A Helical Minibinder on an Amycolatopsis ATPase

The target is an ATPase from Amycolatopsis, and the chain shown may be one domain of it. Every structure and every binding effect described here is computed; none has been measured in a laboratory.

Target sequence: MFERFTGDARAAVVEAQRDALAHNSPEIAPLQVLTALLRVPDSGARRVLHRLGVPAEEIVAEAERVRRRGGISLAEAEALGEFGIDVDEIVDRIERAHGPNALDAARARPGRRGRVPLTGDAKKTLELSLKELVRAGGKRLGSEHILLALAVLRGPASDVLARFGLDAPRLRQAVS

Starting binder sequence: MSEEEKEWRKFTKRVLKFAEEEKDEIMKRLNKDKKAGKYSDEQVQWVRDMLDNMIKGLRKGLK

Backbone model:
């Protein structure tokens, strides 16, 4: 249960569920956890970002660009470019044919849904955040520990954070 | 089925068809390049996995 979570860590989980239901999302991945986390005002995660001089809103905007690309991070898009594949052009062609945000809209099946499940990677993120809490000697899991875990687990969320210079060592130092 | 869901399914089928055609053309080219020695099996599979990941939600949604 979430008895060991701070209020802002709980609020991040609640916001991730709210956002997923509002957008008819079939699952909650680390990227959705990241955006939900940063939407919680006055959170530990936002205070860490403020200390590091990184605007949370720009991280959310980059995460939204990754969502528009169907979950392909900028780093992954660049790697695909080495094979002559321009992902942004593919997305642009889809949007010219079917409207803005067509790829995301096509994933958003209308209708009521119950509790939205976490992906395996989102569950691993929460597990890693507990490890980071223990490493820091803390008693309650805060949104800052979840933020750090998102940088540790390789994937689109860590790629977004890395774009802003937010790797695990830097975040670990700021959280401690 | 609601009218909103029927329209969403029509829209999503069009988007999926477009995306599958893009993927098929890319994979056709990469498999030719692999036979020519330009790419490894692992590289081509990685690209396939990335493109599949990009569109897999569309396939699941139509089920």
């Amino acid at each position: 249960m979430f008895e060991r979570f701070t209020g802002d860590a709980r609020a991040a989980v609640v916001e991730a569920q709210r956002d997923a239901l509002a957008h008819n999302s079939p699952e909650i991945a680390p990227l959705q956890v990241l955006t939900a986390l940063l939407r919680v005002p006055d959170s530990g995660a936002r205070r860490v970002l403020h200390r590091l001089g990184v605007p949370a809103e720009e991280i959310v905007a980059e995460a939204e660009r990754v969502r528009r690309r169907g979950g392909i991070s900028l780093a992954e898009a660049e790697a695909l470019g080495e094979f002559g594949i321009d992902v942004d052009e593919i997305v642009d062609r889809i949007e010219r044919a079917h409207g803005p945000n067509a790829l995301d809209a096509a994933r958003a099946r209308p209708g009521r849904r119950g509790r939205v499940p976490l992906t395996g990677d989102a569950k691993k993120t929460l597990e890693l955040s507990l490890k980071e809490l223990v490493r820091a000697g803390g008693k309650r899991l805060g949104s800052e520990h979840i933020l750090l875990a998102l940088a540790v687990l390789r994937g689109p969320a860590s790629d977004v954070l890395a774009r802003f210079g937010l790797d695990a060592p830097r975040l670990r130092q700021a959280v401690s | 089925m609601s009218e909103e869901e029927k329209e969403w399914r029509k829209f999503t089928k069009r988007v999926l068809k477009f995306a599958e055609e893009e993927k098929d053309e890319i994979m056709k080219r990469l498999n030719k390049d692999k036979k020519a020695g330009k790419y490894s099996d692992e590289q081509v599979q990685w690209v396939r996995d990335m493109l599949d990941n990009m569109i897999k939600g569309l396939r699941k949604g139509l089920k």

The starting design is a minibinder that lays two helices across the target. In helix 1, the binder's F11 packs on target residues H98, A102, A105 and A106, while W8 and T12 hydrogen-bond to backbone nearby. Further along, F18 packs on R93, I94 and A97, E22 forms a salt bridge with R93, and R29 hydrogen-bonds to the backbone of F83 and G84. In helix 2, W46, V47 and M50 cover a greasy patch around A79, L80 and F83, M54 reaches I72 and L103, and L58 sits by L103, A106 and R107. Y39, in the loop between the helices, also packs on F83. Each variant below is compared with the incumbent, the best design so far.

1. Problem: What follows from two substitutions in helix 2, V to E at position 47 and M to E at position 54? Solution: The pair is predicted to be strongly deleterious, and the incumbent stays. V47 packs on the target's L80, F83 and I85, and M54 on I72 and L103. With glutamate at both positions, the model no longer places either side chain reliably. A likely reason is that negative charge is poorly suited to such nonpolar surroundings, though the pair cannot show which substitution costs more.

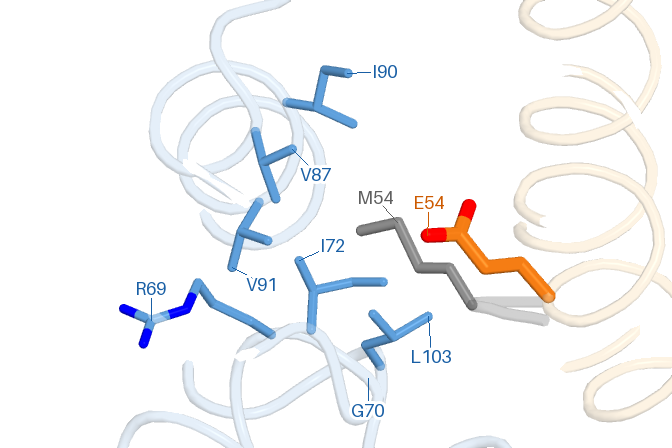
Binder M54 (gray) and its replacement E54 (orange), with the variant laid onto the earlier design's pose, near target residues I72, I90 and L103 (blue). These views use one predicted model apiece and draw its polar contacts as dashes; the text counts only contacts that most of the models share.

2. Problem: Near the end of helix 2, how does G to A at position 61 fare? Solution: It comes out plainly ahead in the prediction and becomes the incumbent. G61 only grazes the target's R109; A61 makes slight contact with A106, R107 and R109. Such light contacts hardly account for the gain. Alanine generally favors a helix more than glycine does, which may contribute.

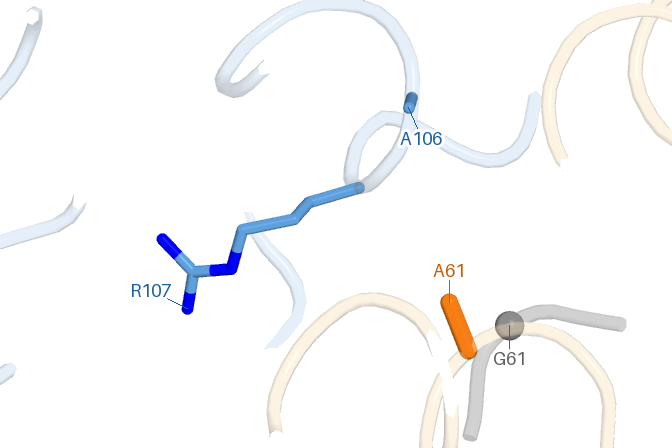
The G to A substitution at position 61, with target residues A106 and R107.

3. Problem: What if F becomes M at position 11 in helix 1 while Q becomes F at position 43 in helix 2? Solution: The modelled interaction gets much weaker, so the incumbent is kept. F11 packs on the target's H98, A102, A105 and A106, whereas M11 keeps only a faint touch on H98. F43 still packs on F83, as Q43 does. Elsewhere R29 loses its backbone hydrogen bonds to F83 and G84. The lost aromatic packing at position 11 plausibly matters, but the two substitutions are not separated.

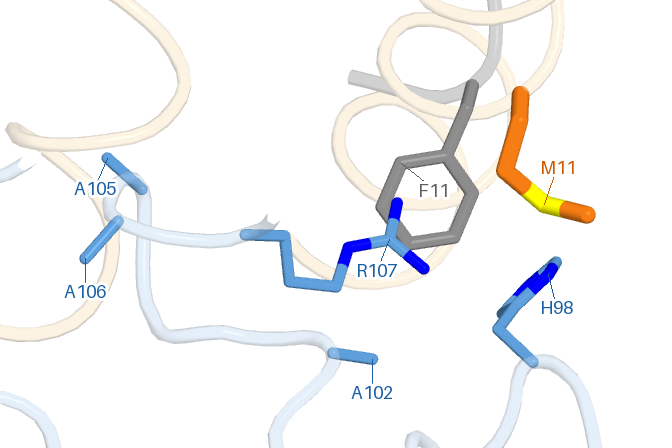
The F to M substitution at position 11, with target residues H98, A102, A105 and A106.

4. Problem: Can position 58 in helix 2 take a larger side chain, L to F? Solution: This variant is disfavored by the calculation, and the incumbent remains. L58 packs on the target's A106; F58 packs on L103, A106 and R107. Contact therefore widens while the prediction worsens. W8 also loses a hydrogen bond to the backbone of A106. The added bulk may disturb its surroundings, but the contacts alone do not settle it.

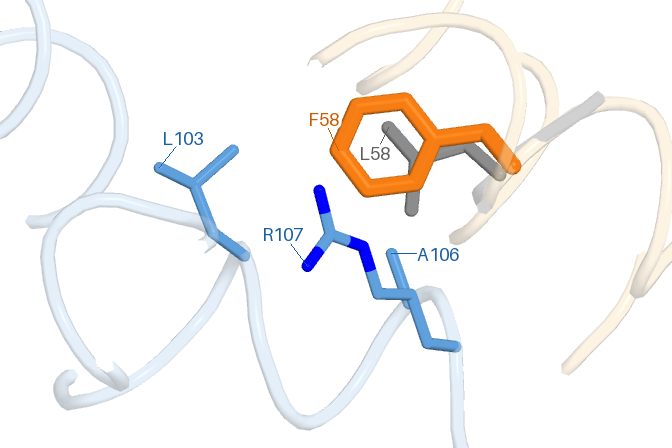
The L to F substitution at position 58, with target residues L103, A106 and R107.

5. Problem: What does F to H at position 18 do in helix 1? Solution: It is predicted to be about neutral, so the incumbent is unchanged. F18 packs on the target's R93, I94 and H98. H18 keeps I94 and H98, gives up R93, and adds a hydrogen bond to H98. The new polar contact may roughly repay the lost packing.

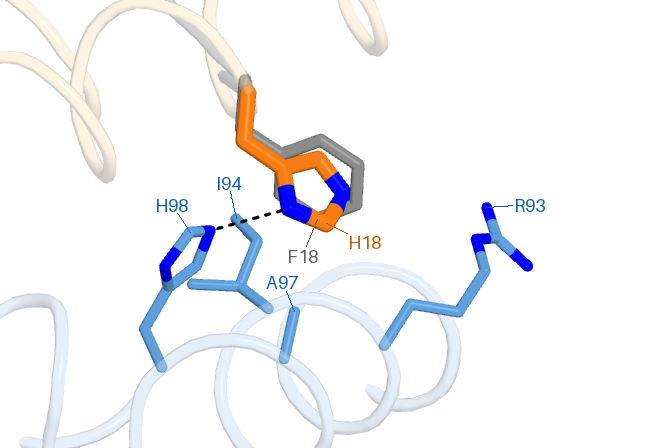
The F to H substitution at position 18, with target residues R93, I94, A97 and H98.

6. Problem: How does a long, charged side chain do at position 12 in helix 1, T to R? Solution: Predicted affinity decreases, and the incumbent stands. T12 packs on the target's A106 and hydrogen-bonds to its backbone. R12 keeps both and adds a hydrogen bond to the backbone of A108. Around it, however, E5 loses its salt bridge with R109, and W8 trades its backbone hydrogen bonds at A105 and A106 for one at A108. Arginine's size and positive charge may unsettle these neighbors.

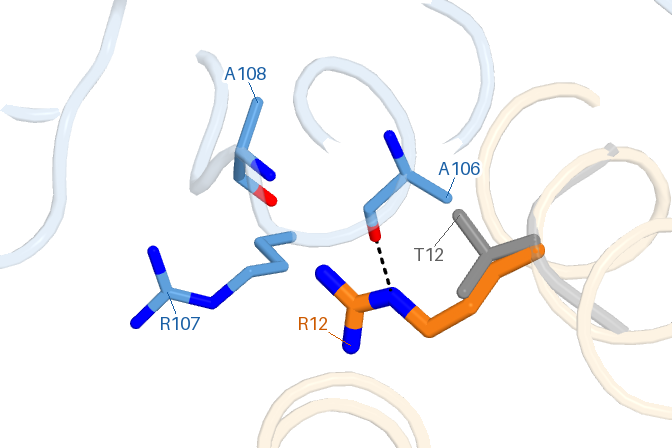
The T to R substitution at position 12, with target residues A106, R107 and A108.

7. Problem: Close to the end of helix 2, what does L to W at position 62 bring? Solution: It falls far behind in the prediction, and the incumbent is retained. L62 has no lasting contact with the target, while W62 hydrogen-bonds to the backbone of A105. Meanwhile W8 loses its backbone hydrogen bonds to A105 and A106 and its packing on A106, gaining only one at A108. The bulky new ring may be crowding W8 out.

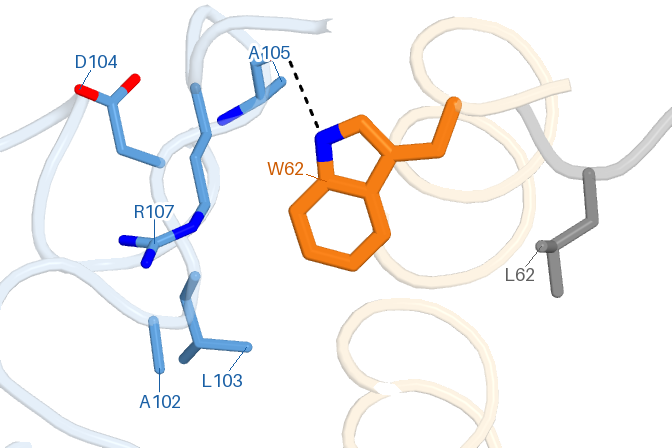
The L to W substitution at position 62, with the old binder laid onto the new pose, near target residues A102, L103 and A105.

8. Problem: What if two aromatics change together, W to Q at position 8 in helix 1 and Y to V at position 39 in the loop? Solution: The pair is favored by the calculation, by a plain margin, and becomes the incumbent. W8 hydrogen-bonds to the backbone of A105 and A106 and packs on A106, A108, R109 and P110. Q8 keeps the A105 hydrogen bond and packs on A108 and P110. V39 still packs on F83, as Y39 does. E5 loses its salt bridge with R109, but R9 no longer sits near that like-charged residue. This mixed picture does not explain the gain or divide it between the two.

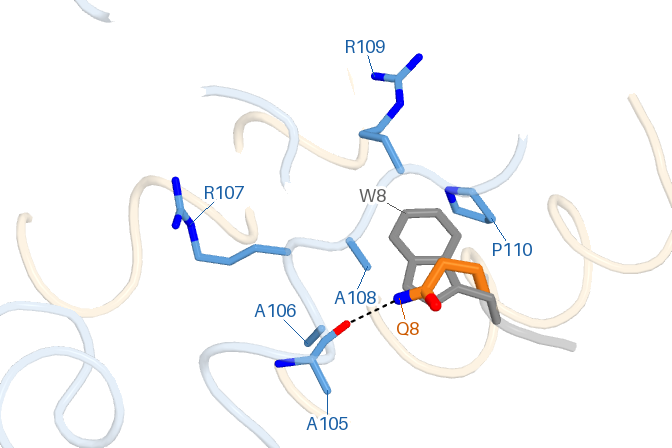
The W to Q substitution at position 8, with target residues A105, A106, A108, R109 and P110.

9. Problem: What happens with T to K at position 12 in helix 1 and K to Y at position 60 in helix 2? Solution: Together they are predicted to be severely deleterious, leaving the incumbent in place. K12 still packs on the target's A106 but hydrogen-bonds to the backbone of A108 instead of A106. Y60 gives up K60's salt bridge with E27 and contacts R109. Q8 also loses its hold on A105 and A108. An uncharged tyrosine cannot replace that salt bridge, a probable part of the cost, though the pair hides each share.

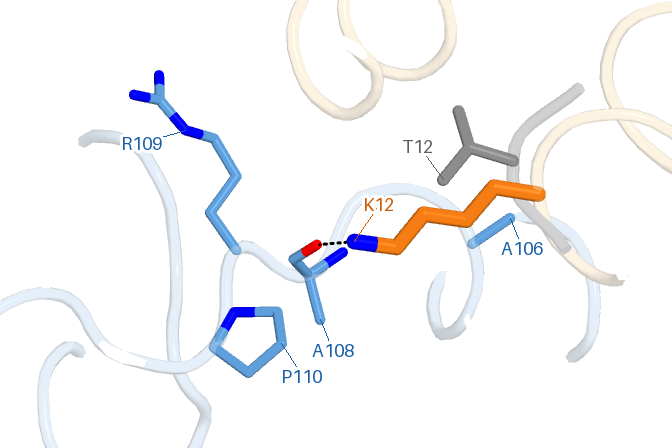
The T to K substitution at position 12, with target residues A106, A108, R109 and P110.

10. Problem: At position 54 in helix 2, does an aromatic ring serve in place of a flexible chain, M to F? Solution: The modelled interaction gets weaker, and the incumbent is kept. M54 packs on the target's I72 and L103; F54 holds both and adds G70. L58 loses its contact with R107. The rigid ring may fit less easily than methionine, but the contacts give only a thin explanation.

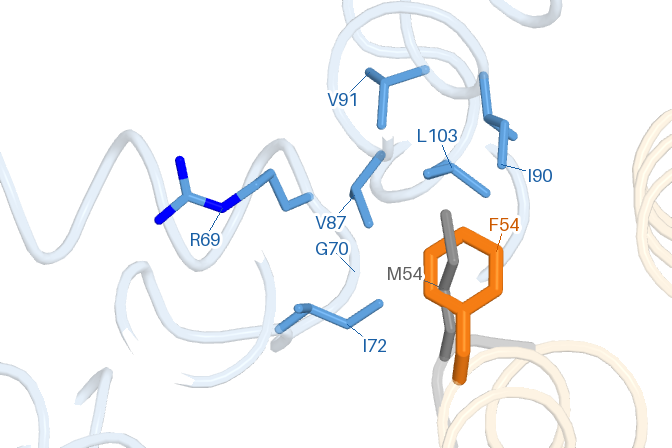
The M to F substitution at position 54, with target residues G70, I72 and L103.

11. Problem: Does one more carbon matter in the loop, V to L at position 39? Solution: Hardly: the calculation puts the two about level, and the incumbent stays. Both V39 and L39 pack on the target's F83. Their similar nonpolar character fits that result.

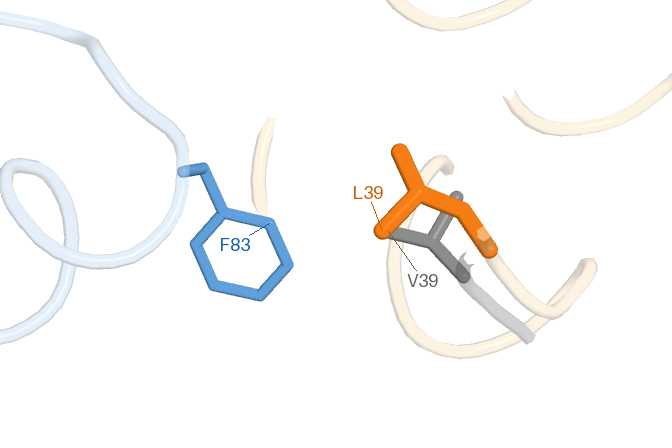
The V to L substitution at position 39, with target residue F83.

12. Problem: With Q8 and V39 now in place, what does F to H at position 18 do? Solution: This time it is predicted to be plainly beneficial, and it becomes the incumbent. F18 packs on the target's R93, I94, A97 and H98. H18 keeps I94 and H98 and hydrogen-bonds to H98, while V15 gains contact with A102. The polar contact may help, but much the same exchange was neutral earlier, and the contacts do not show why the background matters.

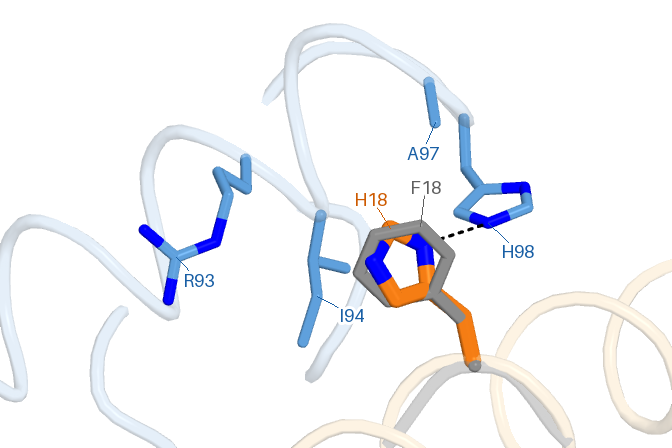
The F to H substitution at position 18 in the newer background, with target residues R93, I94, A97 and H98.

13. Problem: What if position 18 carries a large aromatic instead, H to W? Solution: It comes out behind in the prediction, so H18 remains in the incumbent. W18 packs on the target's I90, R93 and I94, but the packing and hydrogen bond to H98 are gone. V15 also loses A102. Losing the polar contact with H98 is a plausible cost that wider packing does not repay.

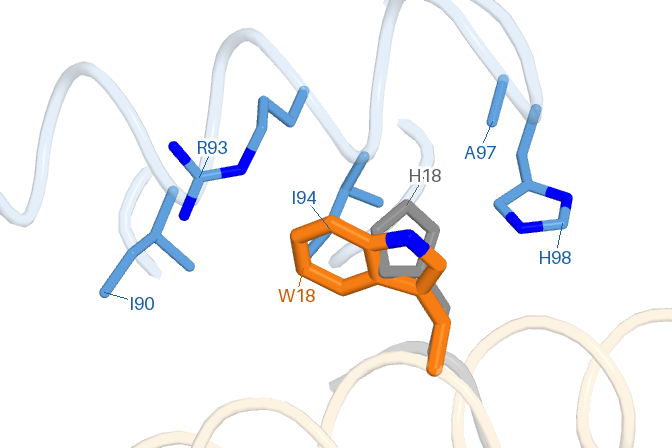
The H to W substitution at position 18, with target residues I90, R93, I94 and H98.

14. Problem: In helix 1, how do E to L at position 4 and T to R at position 12 perform together? Solution: The pair is disfavored, and the incumbent holds. L4 packs on the target's P110 just as E4 does. R12 hydrogen-bonds to the backbone of A106 and A108 but loses T12's packing on A106, and F11 loses A102. Extra hydrogen bonds, including new ones from Q8, do not rescue the prediction. Arginine's bulk may again be a burden, though L4's share is unknown.

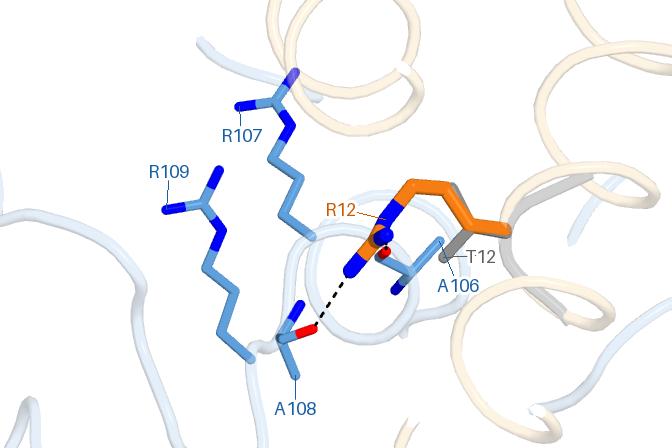
The T to R substitution at position 12, made alongside E4L, with target residues A106, R107, A108 and R109.

15. Problem: What do F to H at position 11 and I to L at position 26 do, both in helix 1? Solution: Predicted affinity decreases sharply, and the incumbent is unchanged. F11's packing on H98, A102, A105 and A106 gives way to a hydrogen bond from H11 to the backbone of H98. L26 keeps the target's I85 but loses I90. A more polar ring probably suits the nonpolar part of this site less well, though L26 may add to the loss.

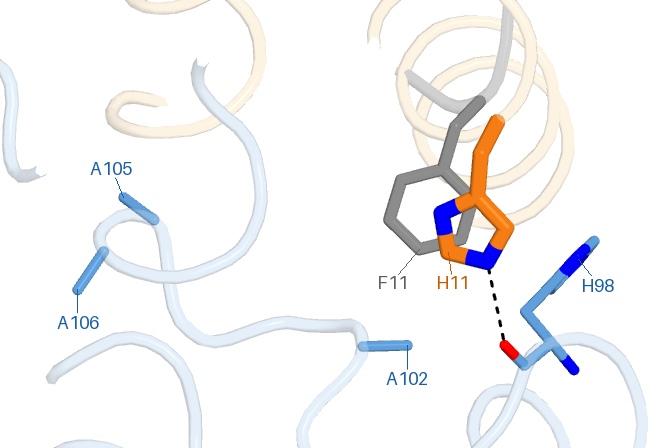
The F to H substitution at position 11, with target residues H98, A102, A105 and A106.

16. Problem: What if position 11 becomes an uncharged polar chain, F to Q, alongside E to H at position 5? Solution: The modelled interaction again gets far weaker, and the incumbent remains. Q11 hydrogen-bonds to the backbone of H98 but loses the packing F11 has. H5 packs on P110, which E5 only brushes, while E4 loses that residue and Q8 loses A105 and A108. The missing nonpolar packing is a likely factor, not an isolated one.

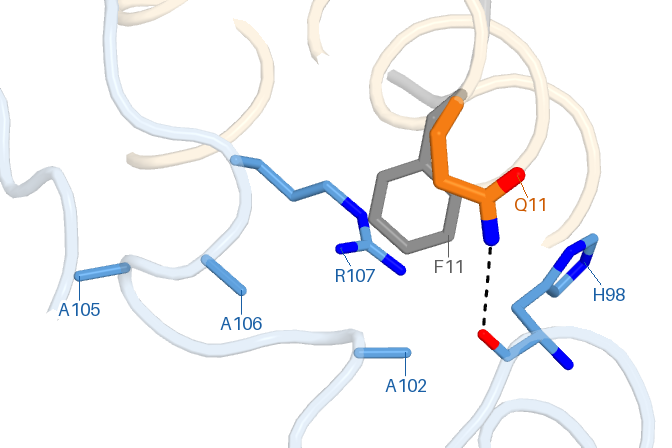
The F to Q substitution at position 11, with target residues H98, A102, A105 and A106.

17. Problem: Near the end of helix 2, can one positive side chain stand in for another, K to R at position 60? Solution: The swap is predicted to be about neutral, and the incumbent stays. K60 and R60 each form a salt bridge with the target's E27. The retained charge plausibly explains the match.

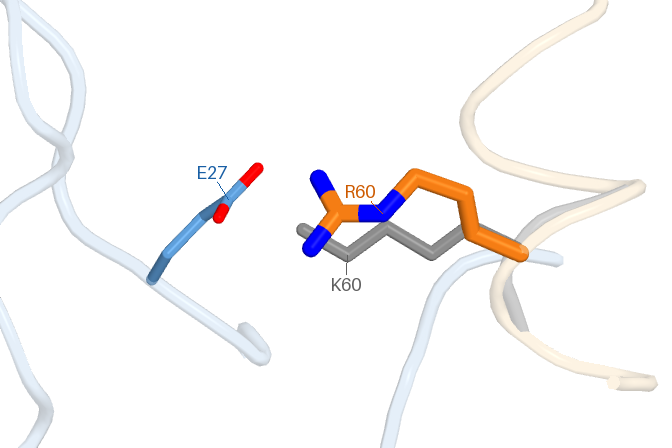
The K to R substitution at position 60, with target residue E27.

18. Problem: What becomes of position 22 in helix 1 when E changes to H? Solution: It is predicted to be strongly deleterious, and the incumbent is kept. E22 packs on the target's I90 and forms a salt bridge with R93. H22 has no reliably modelled placement. Losing a negative charge opposite R93 is the likeliest reason.

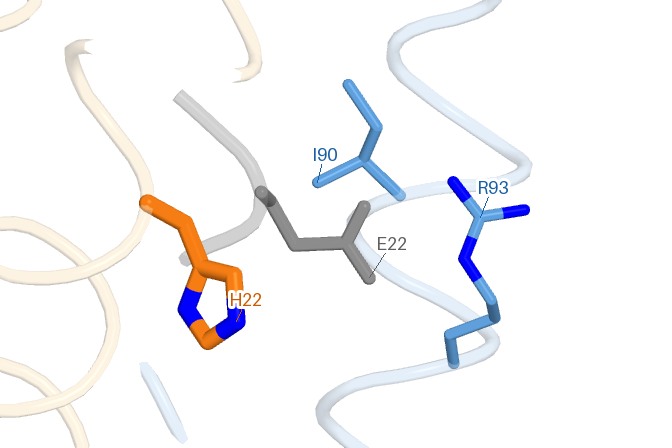
The E to H substitution at position 22, with the variant laid onto the earlier design's pose, near target residues I90 and R93.

The overall best is therefore the variant that brought in H18, which also carries Q8, V39 and A61. It is predicted to be far better than the starting design.

Final binder sequence: MSEEEKEQRKFTKRVLKHAEEEKDEIMKRLNKDKKAGKVSDEQVQWVRDMLDNMIKGLRKALK

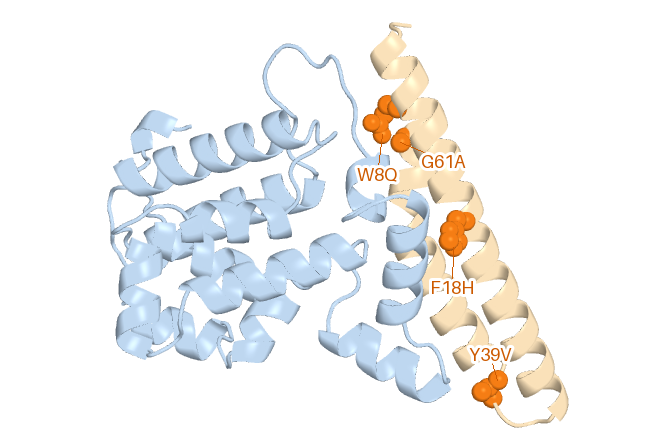
The whole final complex, with the target pale blue, the binder pale orange, and the side chains that differ from the start shown as orange spheres.

What this target wants, as far as the predictions favor anything, is a nonpolar core with a few well-placed polar contacts. At position 11, phenylalanine packs among H98, A102, A105 and A106; methionine, histidine and glutamine all fall far behind, though each arrives with a second substitution. In helix 2, W46, V47 and M50 cover the patch around L80 and F83. Glutamate at 47 and 54 together is to be avoided, and at 54 methionine is preferred to phenylalanine. At 58, leucine is preferred to phenylalanine.

Charge matters at the edges. Position 22 wants a negative side chain facing R93, and position 60 a positive one facing E27, where lysine and arginine serve equally. Position 12 favors small, polar threonine: arginine alone is worse, and lysine fails badly in company with Y60. Position 18 favors histidine beside H98 in the final background, ahead of both phenylalanine and tryptophan. In the loop, valine and leucine do equally well against F83. Glutamine at 8 is favored only as a partner of V39, so its own merit is unproven. Near the end of helix 2, alanine is favored at 61, while tryptophan at 62 is best avoided. More contact is not in itself better: several larger side chains touch more of the target and are still predicted to bind less well.